Target, bacterial large ribosomal subunit protein uL24: MNARLKKGDNVKVLSGKDRGKTGKIVSVDPKASRVTVEGINLLTRHQRPKKSGQKGQKIRLPAPLAVSRLMIICPHCNKPTRIGSHVNDKGVKLRSCKKCGKDI

Starting nanobody, numbered sequentially along the chain: EVQLVESGGGVVQPGRSLRLSCAASGFTSSYSTMHWVRQAPGKGLEWIGYIFRSGDTYYNPSLKSLVTISRDDSTNTLYLQMNSLRAEDTAIYYCAKISYRDTDDGTEIDDDYWGKGTLVTVSS

Predicted structure:
């Protein structure tokens, strides 16, 4: 797994119907390894009619996307990149861009 | 069986706050992504927001300043707090349990369960 995607990261969608689109992570579900990306993976669901003679209703809602379908866009070189990691003097794991080498 | 029962609706004056409840049974709601959705008279369904298993939330950007979703795991109950209510917030409010599956095209809804809704009327 990439070194943990976080809220605020810009990401590129690598597969599926939204392949090639980019967006910002707005929520994270680490237990399911899923994130919600703004404007991405909007699903349509049909609600059954409540009354006779009414047509069914559509709802569009965002759904979380598996982190394996995403790649971070480095804020420094603006390219999709794999994430490296290192531990600083205080034991904190930091993410680095494998393309430009800067910390993300 | 999965059941969702919304409550807390009623007539309220503009500018007031209201907290809706969604009592869940037949499953542990904190293990699912739970949603609130509303439908105003004569309008389509409008998604309000959801809460993940982790407790992280995401809201419809047009509503995020007005609403807060929370839950109480000890009572298996989901809440929607609404503030500064306006006449346009008059709607039937639903809670929903939605599960997802991965597909070649992304994520799709696997299964969904909805309550019958609770009516909120904002009127002087």

All structures and effects described here came from computation, and none was measured experimentally.

## Round 1

F52N+D104G+T107Y was applied to the starting nanobody, the first reference. F52 had lain against target S27, V28, D29 and P64, the D104 backbone had hydrogen-bonded to target R69, and T107 to target N41 and P64. Computed binding was essentially unchanged, and the reference stayed. N52 bonded to the target V28 backbone, G104 lost the R69 bond, and Y107 bonded to target R34 and A66. Opposing effects may have cancelled.

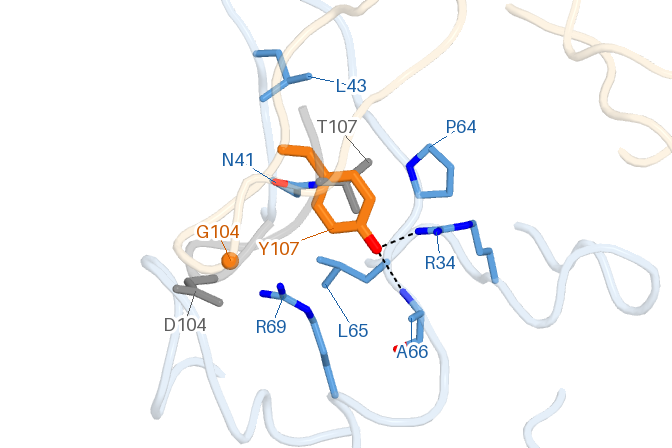
T107Y and D104G near target R34, N41 and R69, with old side chains gray, new ones orange and target residues blue. These views use one predicted model apiece and draw its polar contacts as dashes; the text counts only contacts that most of the models share.

## Round 2

F52N alone removed the ring that covered target S27 to D29 and P64. Predicted affinity rose sharply, and this design became the reference. N52 hydrogen-bonded to the target V28 backbone and still touched D29, while binder Y50 settled against target S27 and binder Y100 gained a backbone bond to target R34. A small amide probably suited this strand because it could pair with backbone groups that a phenyl ring only covered.

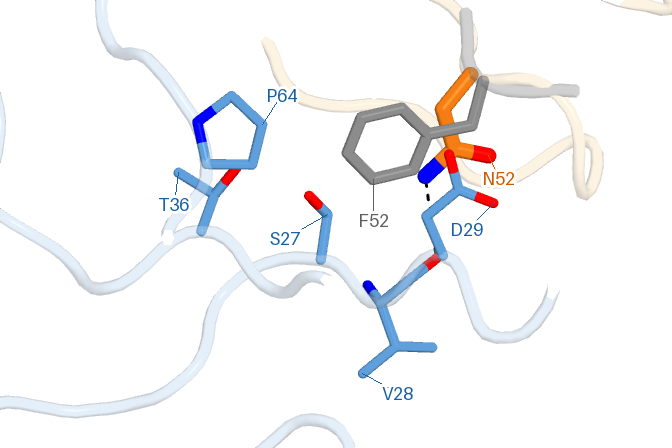
F52N beside target S27, V28 and D29.

## Round 3

T107Y replaced the CDR3 threonine that bonded to target N41 and the P64 backbone. The modelled interaction got much weaker. The tyrosine rested against target R34, A63 and P64 without either bond, suggesting that ring contact was a poor substitute. This cost may have masked the benefit of F52N in round 1.

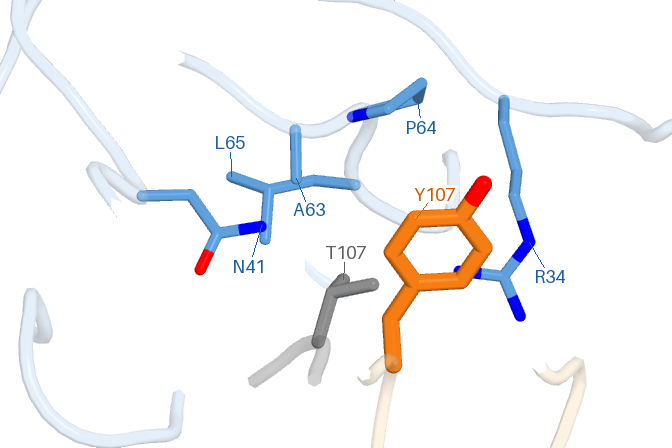
T107Y among target R34, N41 and P64.

## Round 4

Y58R+Y100R+T103I altered residues that met target V26, T36 and P62 (Y58), R34, A63 and P64 (Y100), and R69 (T103). Computed binding went down steeply. The nanobody could not be placed reliably, so no new contacts could be read. Exchanging two interface rings for charged side chains was a plausible cause.

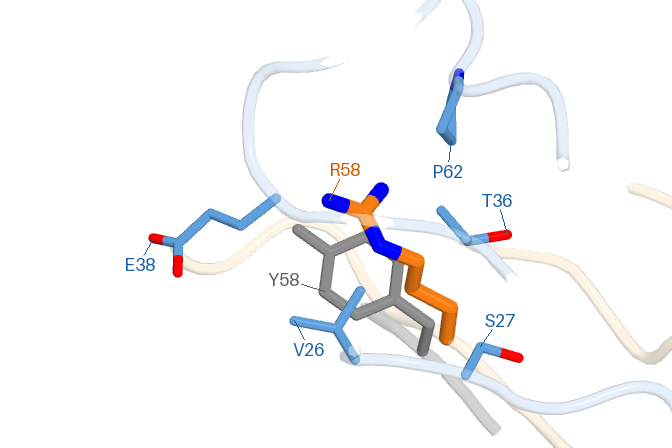
Y58R with target V26, T36 and P62.

## Round 5

Before I98V+D104S+T107Y, I98 had grazed target L61, D104 had bonded to target R69, and T107 to target N41 and P64. The set was predicted to destabilize the complex. V98 and S104 preserved their predecessors' contacts. Y107 bonded to target R34 but again lost both threonine bonds, making it the likeliest cause.

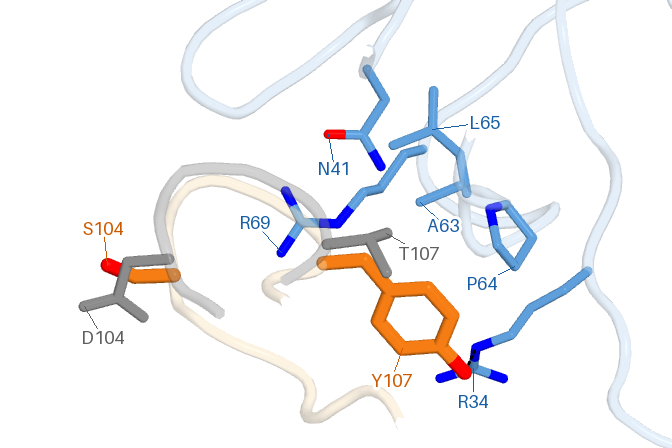
T107Y and D104S near target R34, P64 and R69.

## Round 6

In Y31E+R53S+D105S, Y31 had lacked a consistent partner, R53 had formed a salt bridge with target D29 and touched K31 and A32, and D105 had paired backbones with target K17. Computed binding went up, and all three replacements entered the reference. S53 hydrogen-bonded to target D29, and neighbouring binder S54 gained packing and a backbone bond there. E31 remained unengaged and S105 kept the K17 bond. A shorter residue 53 may have let CDR2 close around the aspartate, although no replacement was isolated.

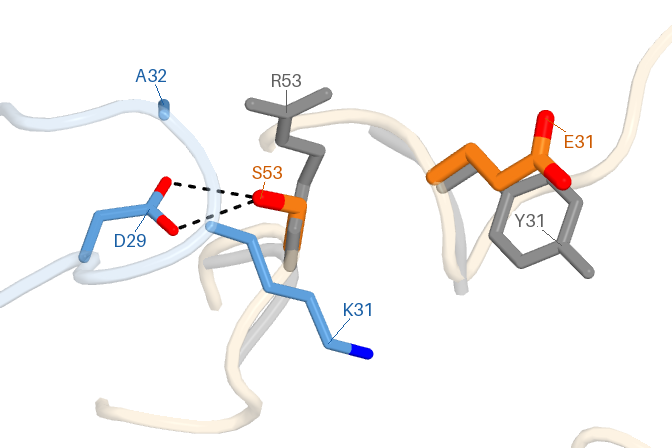
R53S and Y31E, shown with target D29, K31 and A32.

## Round 7

D104S+I109S+D112E involved the D104 backbone bond to target R69, the packing of I109 against target L43 and R45, and the D112 salt bridge to R45. Predicted affinity fell. E112 kept the bridge, but S104 lost its bond and S109 traded packing for a hydrogen bond to R45. The lost nonpolar contact may have outweighed that bond.

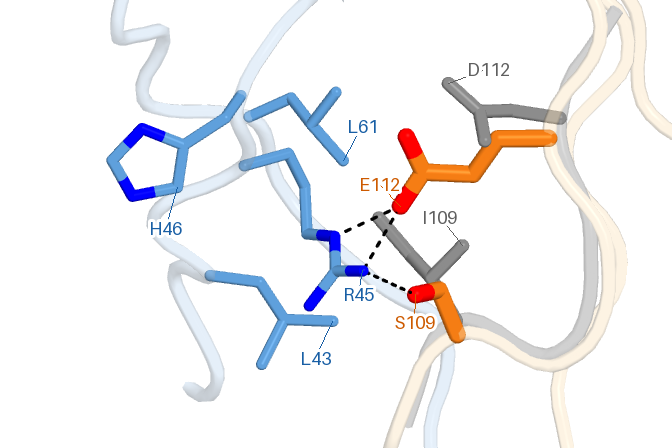
I109S and D112E beside target L43 and R45.

## Round 8

Y100T+T107Y+D112E changed Y100, which lay against target A63 and P64, T107, which held target N41 and P64, and D112, the partner of target R45. The modelled interaction became far weaker. T100 made only glancing contact, Y107 exchanged the N41 bond for one to target R69, and E112 retained the salt bridge. Disruption around target P64 was the probable reason.

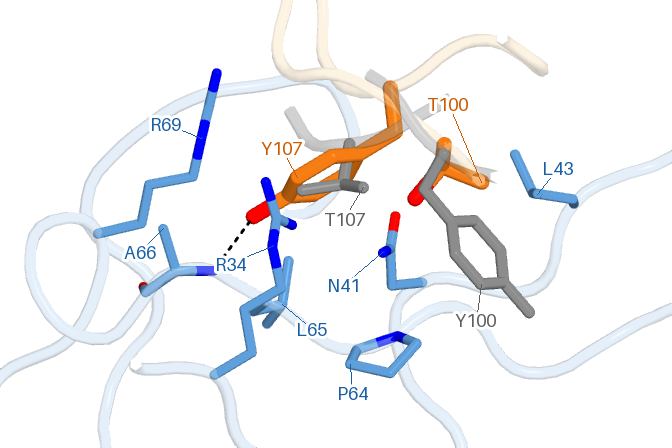
T107Y and Y100T near target N41, P64 and R69.

## Round 9

S54Y+T57D+T107Y replaced S54, which bonded to target D29 and K31, T57, which skimmed target K7, V26 and S27, and T107, which engaged target N41 and P64. Computed binding went down. D57 had no lasting contact, Y54 leaned on target V28 and P30, and Y107 on target K17, A63 and L65. Both tyrosines gave up hydrogen bonds, which their packing apparently did not repay.

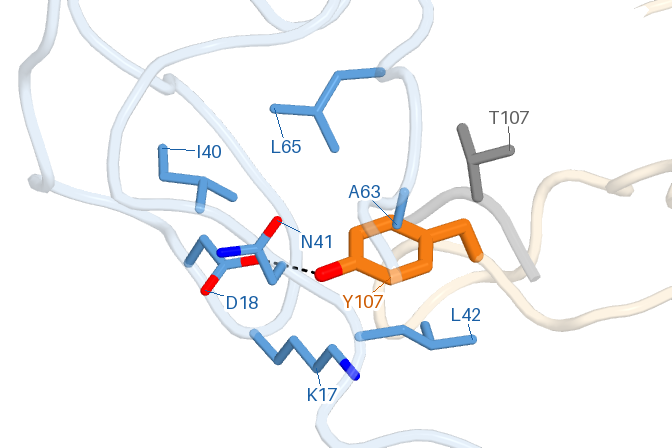
T107Y among target K17, N41, A63 and L65.

## Round 10

T33I+N52V+S54R centred on target D29, which T33 brushed, N52 touched while bonding to target V28, and S54 hydrogen-bonded. A large fall in predicted affinity followed. I33 reached target P64, but V52 lost the V28 bond, and R54 met target P30 without forming a salt bridge to D29. Dismantling the polar CDR2 contacts probably drove the loss.

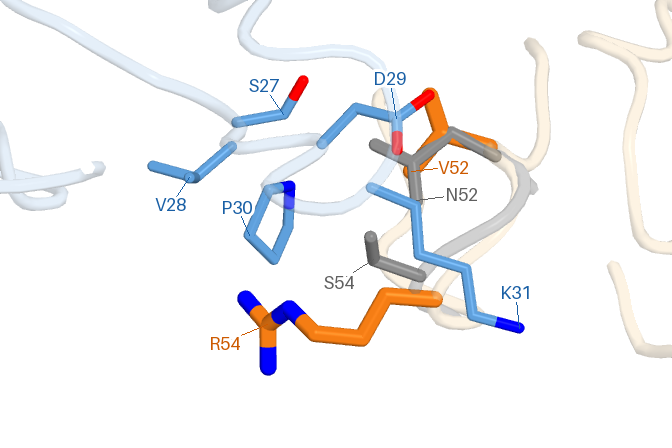
S54R and N52V beside target V28, D29 and P30.

## Round 11

T107Y was tried alone on the current reference, where the threonine touched target P64 and bonded through its backbone to target N41. It was predicted to destabilize the complex greatly. Y107 bonded to target R34 and contacted P64 and L65, but the N41 bond disappeared. With no other contacts changed, the ring seemed to fit this site poorly.

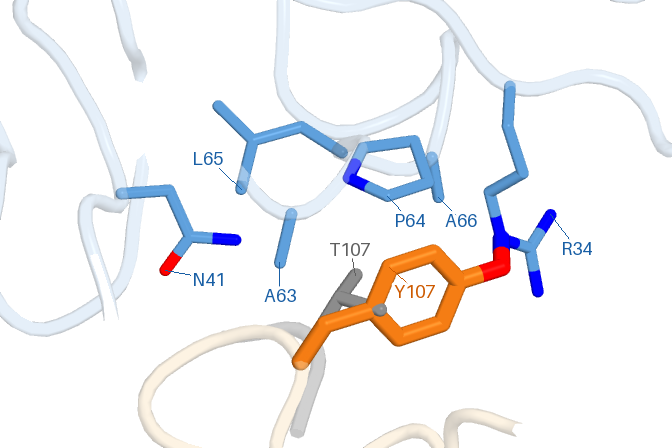
T107Y with target R34, N41, P64 and L65.

## Round 12

Before S54L+R101W+D104E, S54 had bonded to target D29 and K31, R101 had grazed target R34, and D104 had bonded to target R69. Computed binding dropped far below the reference. No dependable model of the complex emerged to explain this, although leucine could not have supplied the serine's side-chain hydrogen bonding.

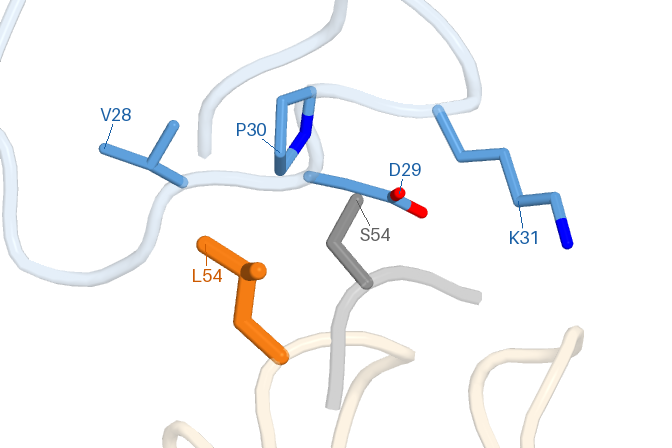
S54L near target D29, P30 and K31.

## Round 13

N52F restored the original phenylalanine in place of the amide that bonded to target V28 and touched D29. The modelled interaction got much weaker. The ring regained its former contacts, but its V28 bond was gone and binder S54 lost its bonds to target D29. Asparagine therefore appeared to support its neighbours' contacts as well as its own.

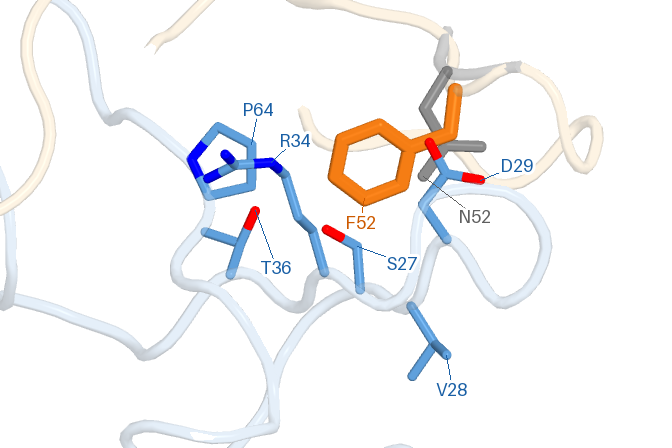
N52F among target S27, V28, D29 and P64.

## Round 14

T33G+S54F+T103W affected the marginal T33 contact with target D29, the S54 bonds to target D29 and K31, and the T103 backbone bond to target R69. Predicted affinity fell sharply. G33 was disengaged, F54 touched target D29 and P30 without bonding, and W103 lay on target L43 and P64. Binder I109 lost its packing, so the tryptophan may have displaced an existing contact while CDR2 lost its grip.

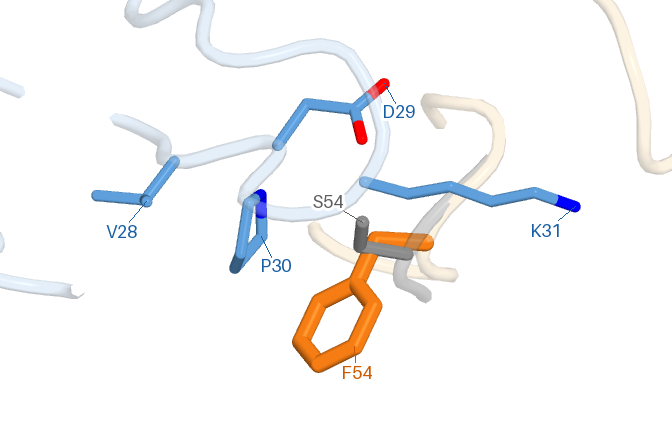
S54F beside target D29 and P30.

## Round 15

In N52M+G106Y+I109W, N52 had bonded to target V28, G106 had skimmed target R69, and I109 had rested on target L43 and R45. Computed binding went down by a wide margin. Y106 stayed peripheral, and W109 added contacts with target T44 and L61. M52 resembled phenylalanine, with the V28 bond and the bonds from binder S54 to target D29 absent, which could account for the loss.

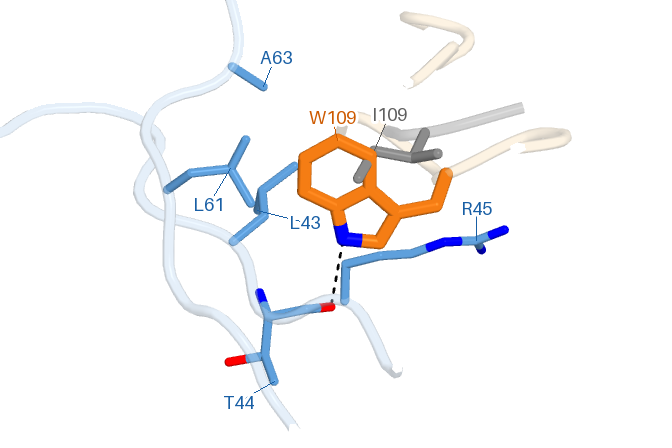
I109W with target L43, T44, R45 and L61.

## Round 16

H35F+S53Y+S105W replaced H35, which lightly touched target P62, S53, which bonded to target D29, and S105, which paired backbones with target K17. The modelled interaction weakened. W105 kept that pairing, Y53 bonded to D29 through its backbone instead, and F35 met target L61 and P62 as binder W47 lost L61. Crowding by either F35 or Y53 was a possible cause.

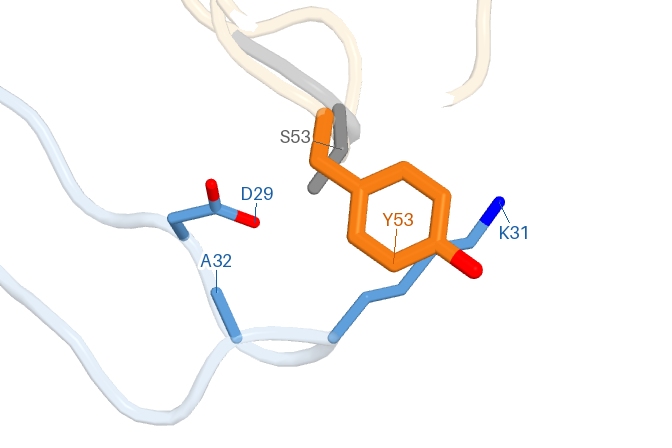
S53Y near target D29 and K31.

## Round 17

Y50Q+Y58F+R101E changed Y50, hydrogen-bonded to target S27 and T36, Y58, seated on target V26, T36 and P62, and R101, loosely near target R34. Strong destabilization of the complex was predicted. Q50 made neither bond, F58 lost T36, and E101 found no stable partner. Glutamine, though polar, probably lacked the tyrosine's reach and rigidity.

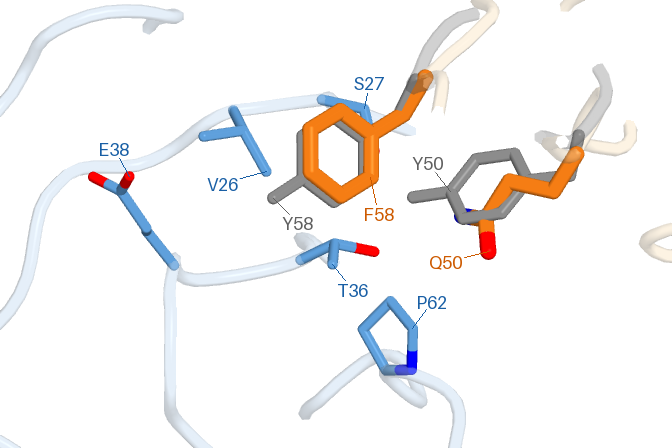
Y58F and Y50Q beside target V26, S27, T36 and P62.

## Round 18

S54V+Y58I+Y100W replaced the serine bonded to target D29 and K31, and the tyrosines lying on target V26, T36 and P62 (Y58) and A63 and P64 (Y100). Predicted affinity fell steeply. W100 extended to target L43 and L61, but V54 touched only target P30, and I58 left T36 and P62. These CDR2 losses likely exceeded any gain from the larger ring.

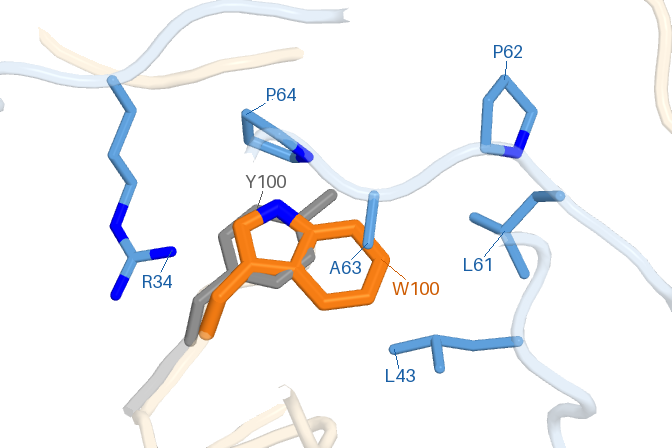
Y100W among target L43, L61, A63 and P64.

## Round 19

Y58F removed only the hydroxyl from the ring covering target V26, T36 and P62. Computed binding went down. F58 touched the same residues, so the contacts did not explain the preference for tyrosine.

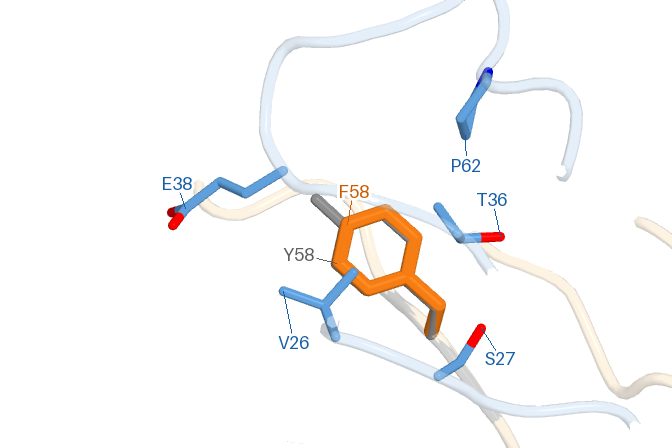
Y58F with target V26, T36 and P62.

## Final design and predicted preferences

The best design came from round 6 and carried Y31E+F52N+R53S+D105S. Its predicted affinity was far above that of the starting nanobody, and its interface was modelled with moderate confidence.

Final sequence: EVQLVESGGGVVQPGRSLRLSCAASGFTSSESTMHWVRQAPGKGLEWIGYINSSGDTYYNPSLKSLVTISRDDSTNTLYLQMNSLRAEDTAIYYCAKISYRDTDSGTEIDDDYWGKGTLVTVSS

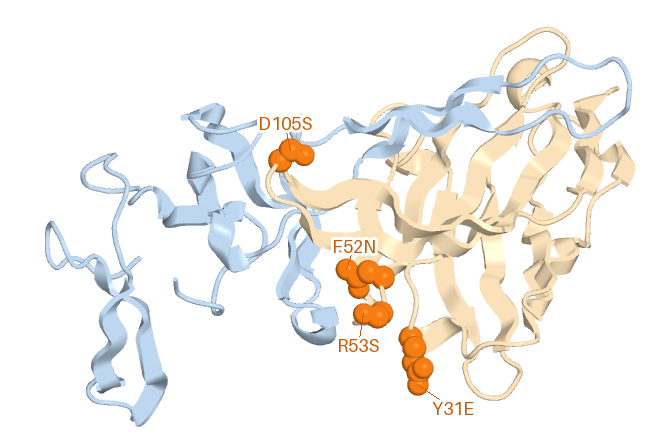
The whole final complex, with the target pale blue, the binder pale orange and side chains that differ from the start as orange spheres.

The predictions favored small polar CDR2 residues facing target V28 to K31. The clearest case was N52, supported by single replacements in both directions, whereas S53 and S54 were judged only in combinations. Beside them, tyrosine was preferred at binder position 58 and probably at 50.

In CDR3, the favored design kept compact T107 at target N41 and P64, aromatic Y100 at target A63 and P64, and nonpolar I109 at target L43 and R45. Binder D56, D102 and D112 formed salt bridges with target K7, R34 and R45, respectively, and framework V37, L45, W47 and W114 surrounded target I59, although the need for these contacts was not tested directly.

The predictions argued against phenylalanine at 52 and tyrosine at 107 and, less directly, against other hydrophobic residues at 52 or larger ones at 54. Extra packing generally did not compensate for lost hydrogen bonds.